The target is an integron gene cassette protein from Syntrophobacteraceae.

Target sequence: MSGPVLDRRNPSVRRSGTMWLYETDVGIFWIRFSPRGRGRFLLGIDDEELGAYLSPEAAVDDVYLQKSGWPEWDLHPQSRKPEDLSHWTRRDCRA

Starting minibinder sequence: LSPREERALEEALRHLRQFRAIVRNSNDPRRLRAAGRYYKKALNAELAKLPPEVADILRRGFERLERRAERKIAQ

Structure prediction before any mutation:
Amino acid sequence: MSGPVLDRRNPSVRRSGTMWLYETDVGIFWIRFSPRGRGRFLLGIDDEELGAYLSPEAAVDDVYLQKSGWPEWDLHPQSRKPEDLSHWTRRDCRA
Amino acid sequence: LSPREERALEEALRHLRQFRAIVRNSNDPRRLRAAGRYYKKALNAELAKLPPEVADILRRGFERLERRAERKIAQ
């Protein structure tokens, strides 16, 4: 990515394609920004939505604390858990 | 958890996964309703053997699937 000097990019579109992924034995957790009227970040796993958060860090905290809302994750001891967003893979859908 | 509770947990999770598969793979309202009734009964039998906080987590997971199934039926 070049710096912001060139005006060819539309910054408002960038957030709509950003997603953070975390693979586990029970599914792939994802976090994405919801642009609808609430302006929140959604946490989900595979094809299921689990909750809405004011920040992606808040969603990561719930996964780490095993309060995600996904029983297969929350009810089993986990040897690896994502302490912060740096453990997640960021993906932008704009190619 | 005790060994008995661990078995009940694994059985409850199996029921949840089986219902989830049906909700994902079927658009038939009759099939979805029948599966919902069957797996609710099966799940509740296991929840009775589990600590309330564990049972609540499982119940909420099942209710999410019920809402997903209801949305499919309504379409």

Every structure and binding outcome described here is a computational prediction, not a measurement.

## Variant 1: I57V and R64M

Both substitutions fall in the binder's third helix. Ile57 rests against the target's Pro71 and Leu75, while Arg64 touches target Leu50 and hydrogen-bonds to the backbone of Glu49 and Gly69.

The pair is predicted to be strongly beneficial and is carried forward. The binder shifts, placing Val57 against target Asp74 and Leu75, and Met64 against Leu50, Ser68 and Gly69. Flexible, uncharged methionine may suit that patch better than arginine, though either substitution could drive the gain.

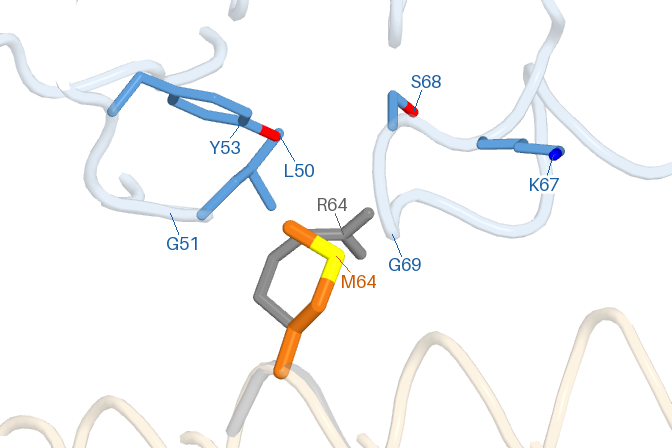
R64M, with the old binder laid onto the new pose: old side chain in gray, new in orange, and target residues including Leu50, Ser68 and Gly69 in blue. In every panel, a dashed line is a polar contact in that particular model; the text follows the consensus of the predictions, so the two can differ.

## Variant 2: R60Q and G61Y

In the same helix, Arg60 forms a salt bridge with target Asp62 and lies against Lys67, hydrogen-bonding to its backbone. Binder Gly61 grazes target Gly69.

This variant is predicted to be strongly deleterious, and no reliable binding arrangement emerges. Glutamine gives up a charge, and tyrosine may be too bulky so close to the target's loop.

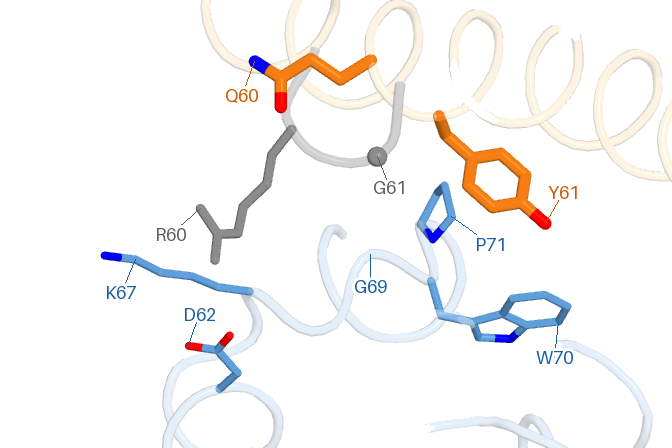
G61Y and R60Q beside target Asp62, Lys67, Gly69 and Pro71.

## Variant 3: R24K and L58F

Arg24, in the binder's first helix, makes a salt bridge with target Glu48. Leu58, in the third, touches target Pro71.

The predicted effect is strongly beneficial, making this the best design so far. Lys24 pairs with both Asp47 and Glu48 on the target and hydrogen-bonds to the Asp47 backbone, while Phe58 spans Pro71 and Leu75. Binder Arg17 also gains a salt bridge to target Glu72. Better charge pairing and broader hydrophobic coverage may both contribute.

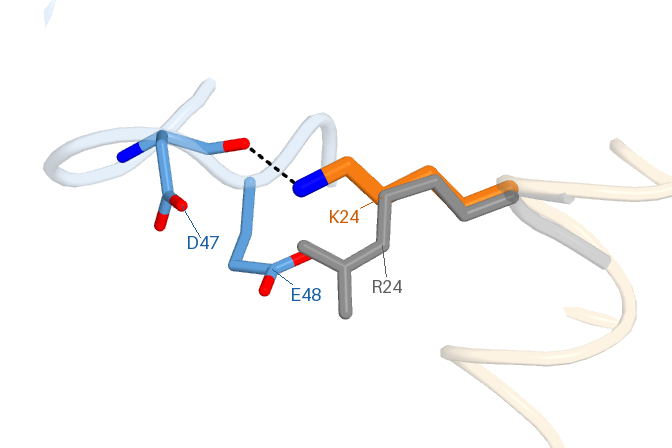
R24K with target Asp47 and Glu48.

## Variant 4: R20M and R60D

The binder's Arg20, in the first helix, lies against target Glu48 and Trp70, and its Arg60 against target Lys67.

Replacing both is predicted to be strongly deleterious, leaving the binder without a convincing placement. Aspartate may be repelled by nearby target Asp62, while methionine removes a positive charge beside Glu48.

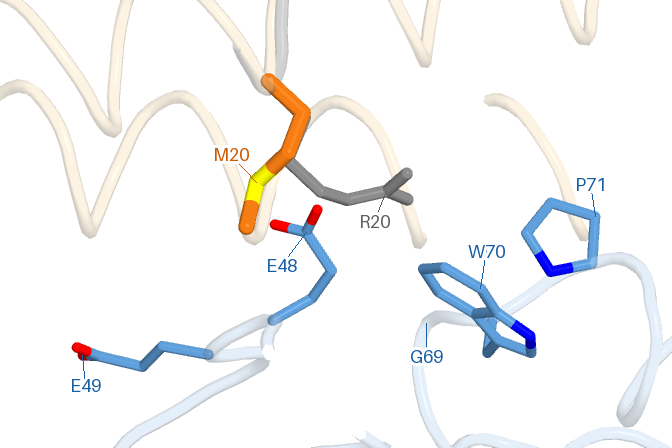
R20M near target Glu48 and Trp70, with the variant laid onto the earlier design's pose.

## Variant 5: L13F and R60K

Leu13, in the binder's first helix, contacts target Pro71, and Arg60 leans on target Lys67.

Together the substitutions are predicted to be strongly deleterious. Phe13 reaches target Pro71, Glu72 and Leu75, and Lys60 keeps the Lys67 contact. Elsewhere, binder Arg20 gains a salt bridge to Glu72, but Lys24 loses its hydrogen bond to target Asp47, and Arg68 its salt bridge to target Glu49. The larger ring may nudge the binder out of register, though the contacts give no clear explanation.

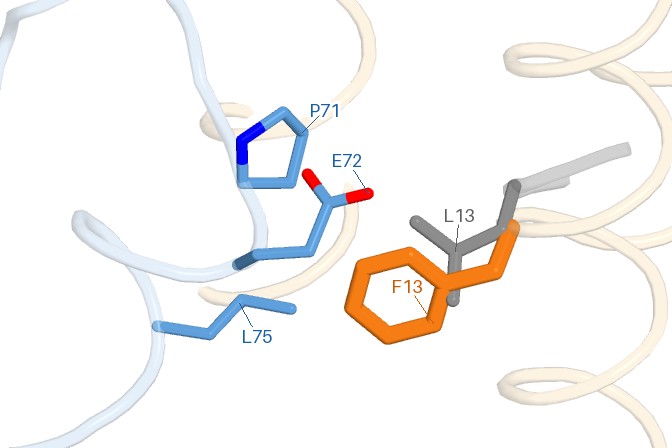
L13F beside target Pro71, Glu72 and Leu75.

## Variant 6: F58H and M64R

Binder Phe58 covers target Pro71 and Leu75. Met64, which here reverts to arginine, sits on target Leu50, Ser68 and Gly69.

The prediction is strongly deleterious, with no dependable model of the complex. Both substitutions put polar groups where nonpolar ones meet the target, probably making those surfaces costlier to bury.

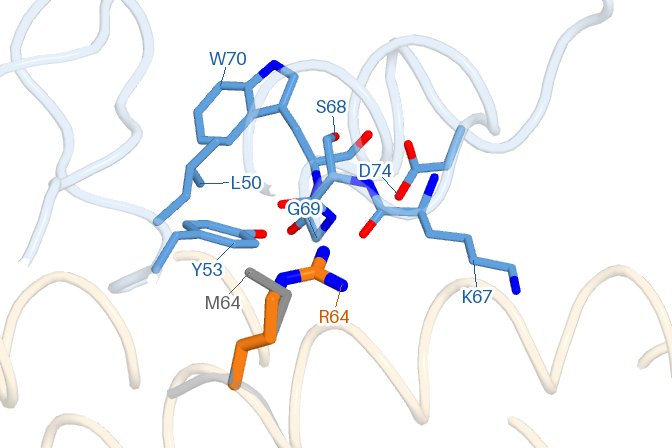
M64R near target Leu50, Ser68 and Gly69, with the variant laid onto the earlier design's pose.

## Variant 7: K24H and V57I

The binder's Lys24 pairs with target Asp47 and Glu48, while Val57 nestles among target Pro71, Asp74 and Leu75.

This combination is predicted to be strongly deleterious, and the binder's position becomes uncertain. Histidine, shorter and mostly uncharged, is probably a poor stand-in for lysine. Isoleucine's extra carbon may also crowd its site.

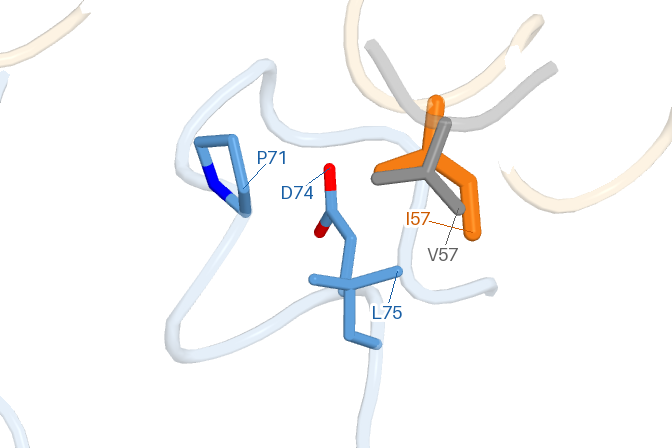
V57I among target Pro71, Asp74 and Leu75.

## Variant 8: R17N and M64R

Arg17 links the binder's first helix to target Glu72 through a salt bridge. Met64 lies over target Leu50, Ser68 and Gly69.

A strongly deleterious effect is predicted. Asn17 makes no lasting contact, and binder Arg60 leaves target Lys67. Yet Arg64 forms a salt bridge with target Asp62 and hydrogen bonds to Tyr53 and the backbone of Leu50, Lys67 and Ser68. These bonds may not repay the cost of stripping water from arginine and losing the Glu72 pairing.

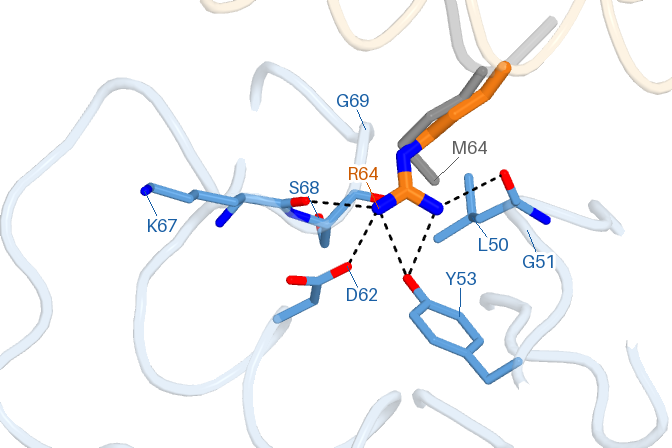
M64R with target Leu50, Tyr53, Asp62, Lys67 and Ser68.

## Variant 9: D28S and M64R

Asp28 sits in a binder loop without any persistent target contact, whereas Met64 touches the target's Leu50, Ser68 and Gly69.

The variant is predicted to be strongly deleterious and yields no trustworthy pose. Since position 28 appears to lie outside the interface, losing methionine is the likelier cause, although an effect on the binder's loop remains possible.

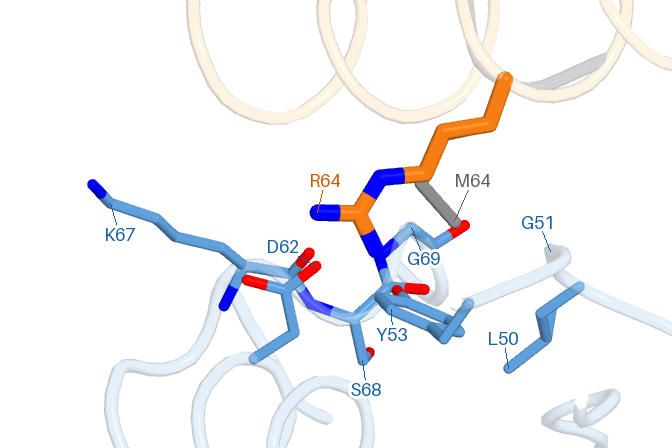
M64R beside target Leu50, Tyr53 and Ser68, with the variant laid onto the earlier design's pose.

## Variant 10: R60E and R71I

Binder Arg60 contacts target Lys67. Arg71, near the end of the third helix, forms a salt bridge with target Glu49.

Exchanging these arginines is predicted to be strongly deleterious, and no clear docking results. Isoleucine cannot form a salt bridge, and the drop in positive charge probably suits this acidic surface poorly.

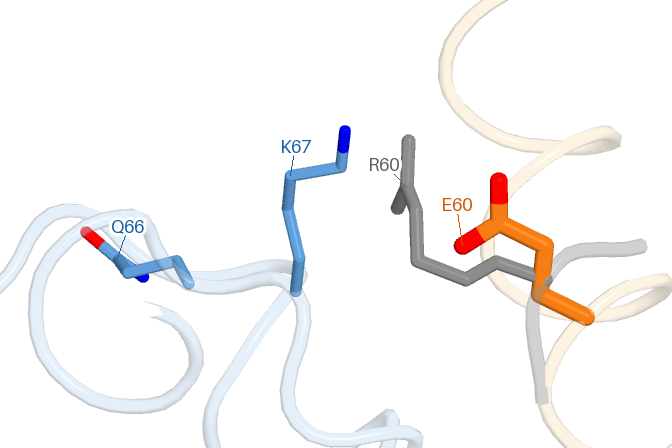
R60E next to target Gln66 and Lys67.

## Variant 11: L9M and R60Y

Leu9, early in the binder's first helix, only brushes target Leu75, while Arg60 rests on target Lys67.

The outcome is predicted to be strongly deleterious. Met9 still just skims Leu75, and Tyr60 touches target Lys67 and Gly69. These contacts do not explain the decline, but the missing positive charge at position 60 might.

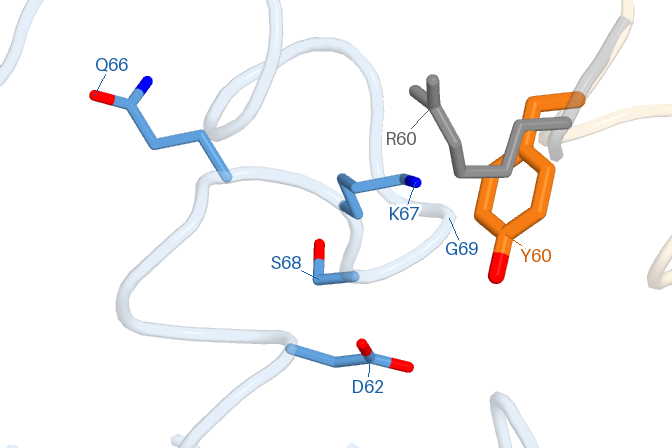
R60Y near target Asp62, Lys67 and Gly69.

## Variant 12: K24Y and M64E

On the binder, Lys24 engages target Asp47 and Glu48, and Met64 covers target Leu50, Ser68 and Gly69.

These substitutions are predicted to be strongly deleterious, with no credible bound arrangement. Tyrosine cannot replace lysine's salt bridges, and glutamate would probably bury a negative charge against an already acidic target.

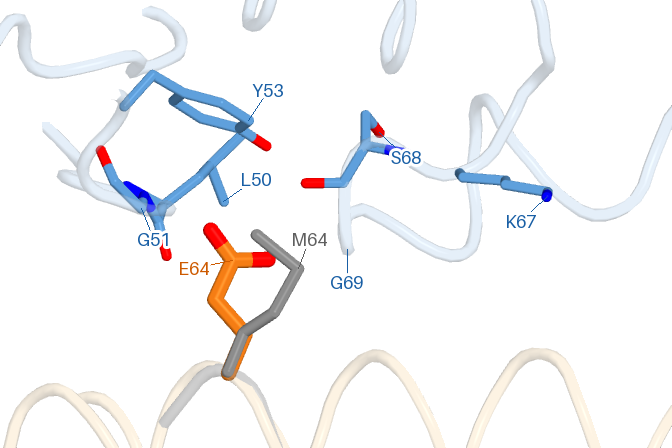
M64E near target Leu50, Ser68 and Gly69, with the variant laid onto the earlier design's pose.

## Variant 13: F58H and R71N

The ring of binder Phe58 lies on target Pro71 and Leu75, and binder Arg71 pairs with target Glu49.

Here the predicted result is strongly deleterious, and the binding geometry is unresolved. Histidine keeps a ring but is much more polar, and asparagine has no charge, so both interactions plausibly suffer.

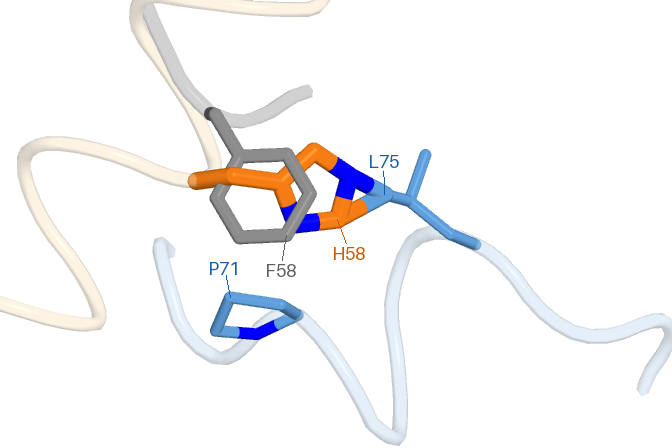
F58H beside target Pro71 and Leu75.

## Variant 14: L13K and V57M

Binder Leu13 and Val57 both touch target Pro71, with Val57 also meeting Asp74 and Leu75.

Changing them is predicted to be strongly deleterious, and the binder cannot be placed reliably. Lysine brings charge into a hydrophobic cluster, and methionine may be too long for the space valine fills.

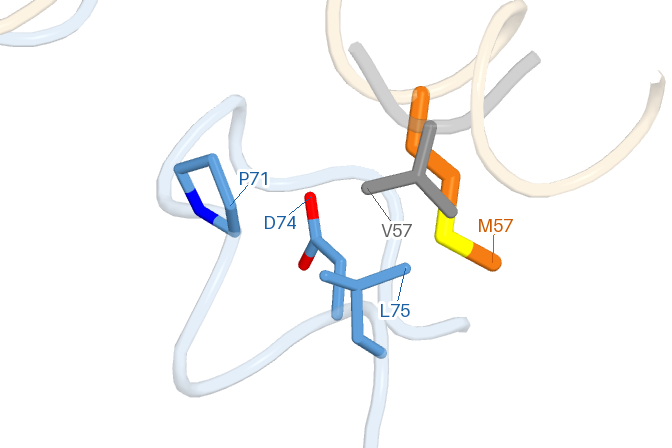
V57M with target Pro71, Asp74 and Leu75.

## Variant 15: R20M and K24H

These binder positions are one helical turn apart. Arg20 lies along target Glu48 and Trp70, and Lys24 bridges to Asp47 and Glu48.

The pair is predicted to be strongly deleterious, giving no well-defined complex. A likely reason is that the target's acidic Asp47 and Glu48 lose both positive neighbors at once.

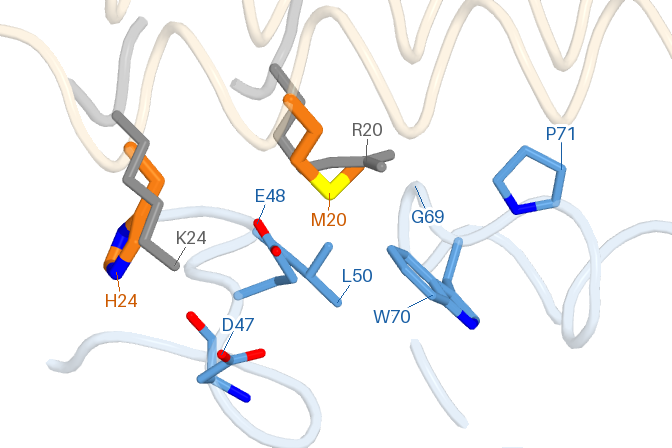
R20M and K24H near target Asp47, Glu48 and Trp70.

## Variant 16: L9E and G61A

Binder Leu9 makes only glancing contact with target Leu75, as does binder Gly61 with target Gly69.

This variant is predicted to be beneficial and becomes the best design so far. Glu9 now rests against Leu75, and Ala61 meets target Gly69 and Pro71. Alanine's methyl group may fill a small gap while steadying the helix, and glutamate may pack through its carbon stem while leaving its charge in water. Their contributions cannot be separated.

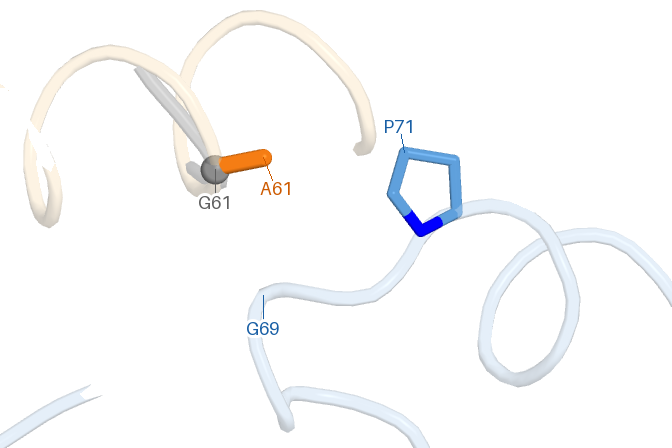
G61A beside target Gly69 and Pro71.

## Variant 17: R20S and R60Y

In the updated binder, Arg20 still contacts target Glu48 and Trp70, and Arg60 still meets target Lys67.

The substitutions are predicted to be strongly deleterious. Ser20 hydrogen-bonds to Glu48 but no longer reaches Trp70, and binder Lys24 loses its Glu48 salt bridge. Tyr60 touches target Lys67 and Gly69 and hydrogen-bonds to the Lys67 backbone. The new bonds probably cannot offset the loss of two positive charges.

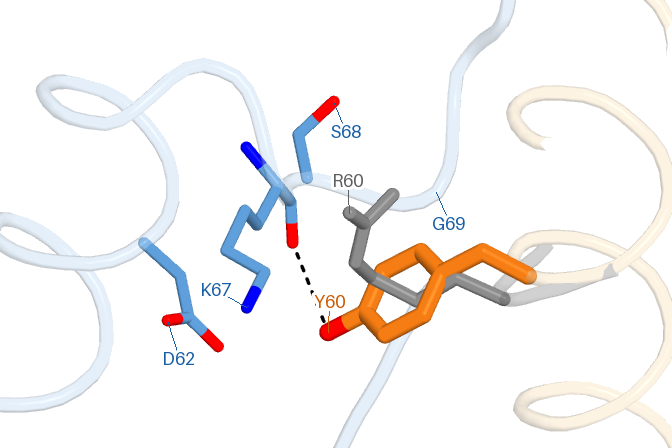
R60Y with target Asp62, Lys67, Ser68 and Gly69.

## What this target wants from a binder

The best design overall is variant 16, which carries L9E, R24K, I57V, L58F, G61A and R64M. Relative to the start, the set is predicted to be strongly beneficial, and the interface is modelled with confidence.

Final sequence: LSPREERAEEEALRHLRQFRAIVKNSNDPRRLRAAGRYYKKALNAELAKLPPEVADVFRRAFEMLERRAERKIAQ

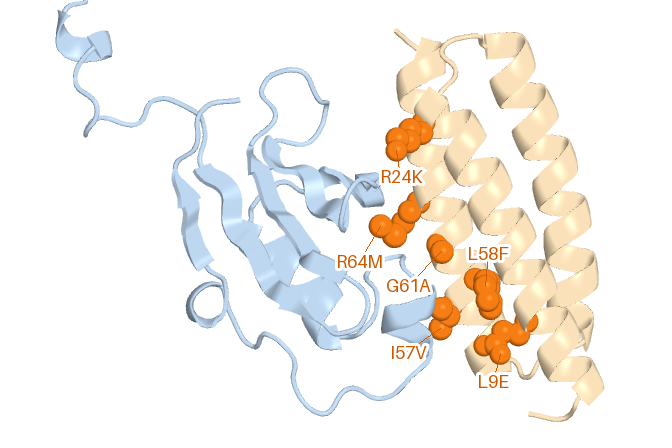
The final complex, with the target in pale blue, the binder in pale orange and side chains that differ from the start as orange spheres.

Because substitutions come in pairs, preferences at single positions are inferences. The predictions favor a closely fitted hydrophobic cluster around the target's Pro71 and Leu75, built from binder Leu13, Leu16, Val54, a compact Val57 and an aromatic Phe58. Beside it, they favor a small alanine at binder position 61, against target Gly69, and a flexible, nonpolar methionine at 64, over target Leu50 and Ser68.

Around this core, the predictions favor long, positively charged binder side chains: Arg17 for target Glu72, Arg20 for Glu48 and Trp70, Lys24 for Asp47 and Glu48, and Arg68 and Arg71 for Glu49. Arginine also looks safest at binder position 60, since every variant that replaces it fares much worse, even one with lysine. Position 9, at the binder's edge, accepts glutamate.

The predictions argue against polar or charged residues at binder positions 13, 58 and 64, extra bulk at 13, 57 and 61, and removing positive charge from the rim, even in exchange for new hydrogen bonds.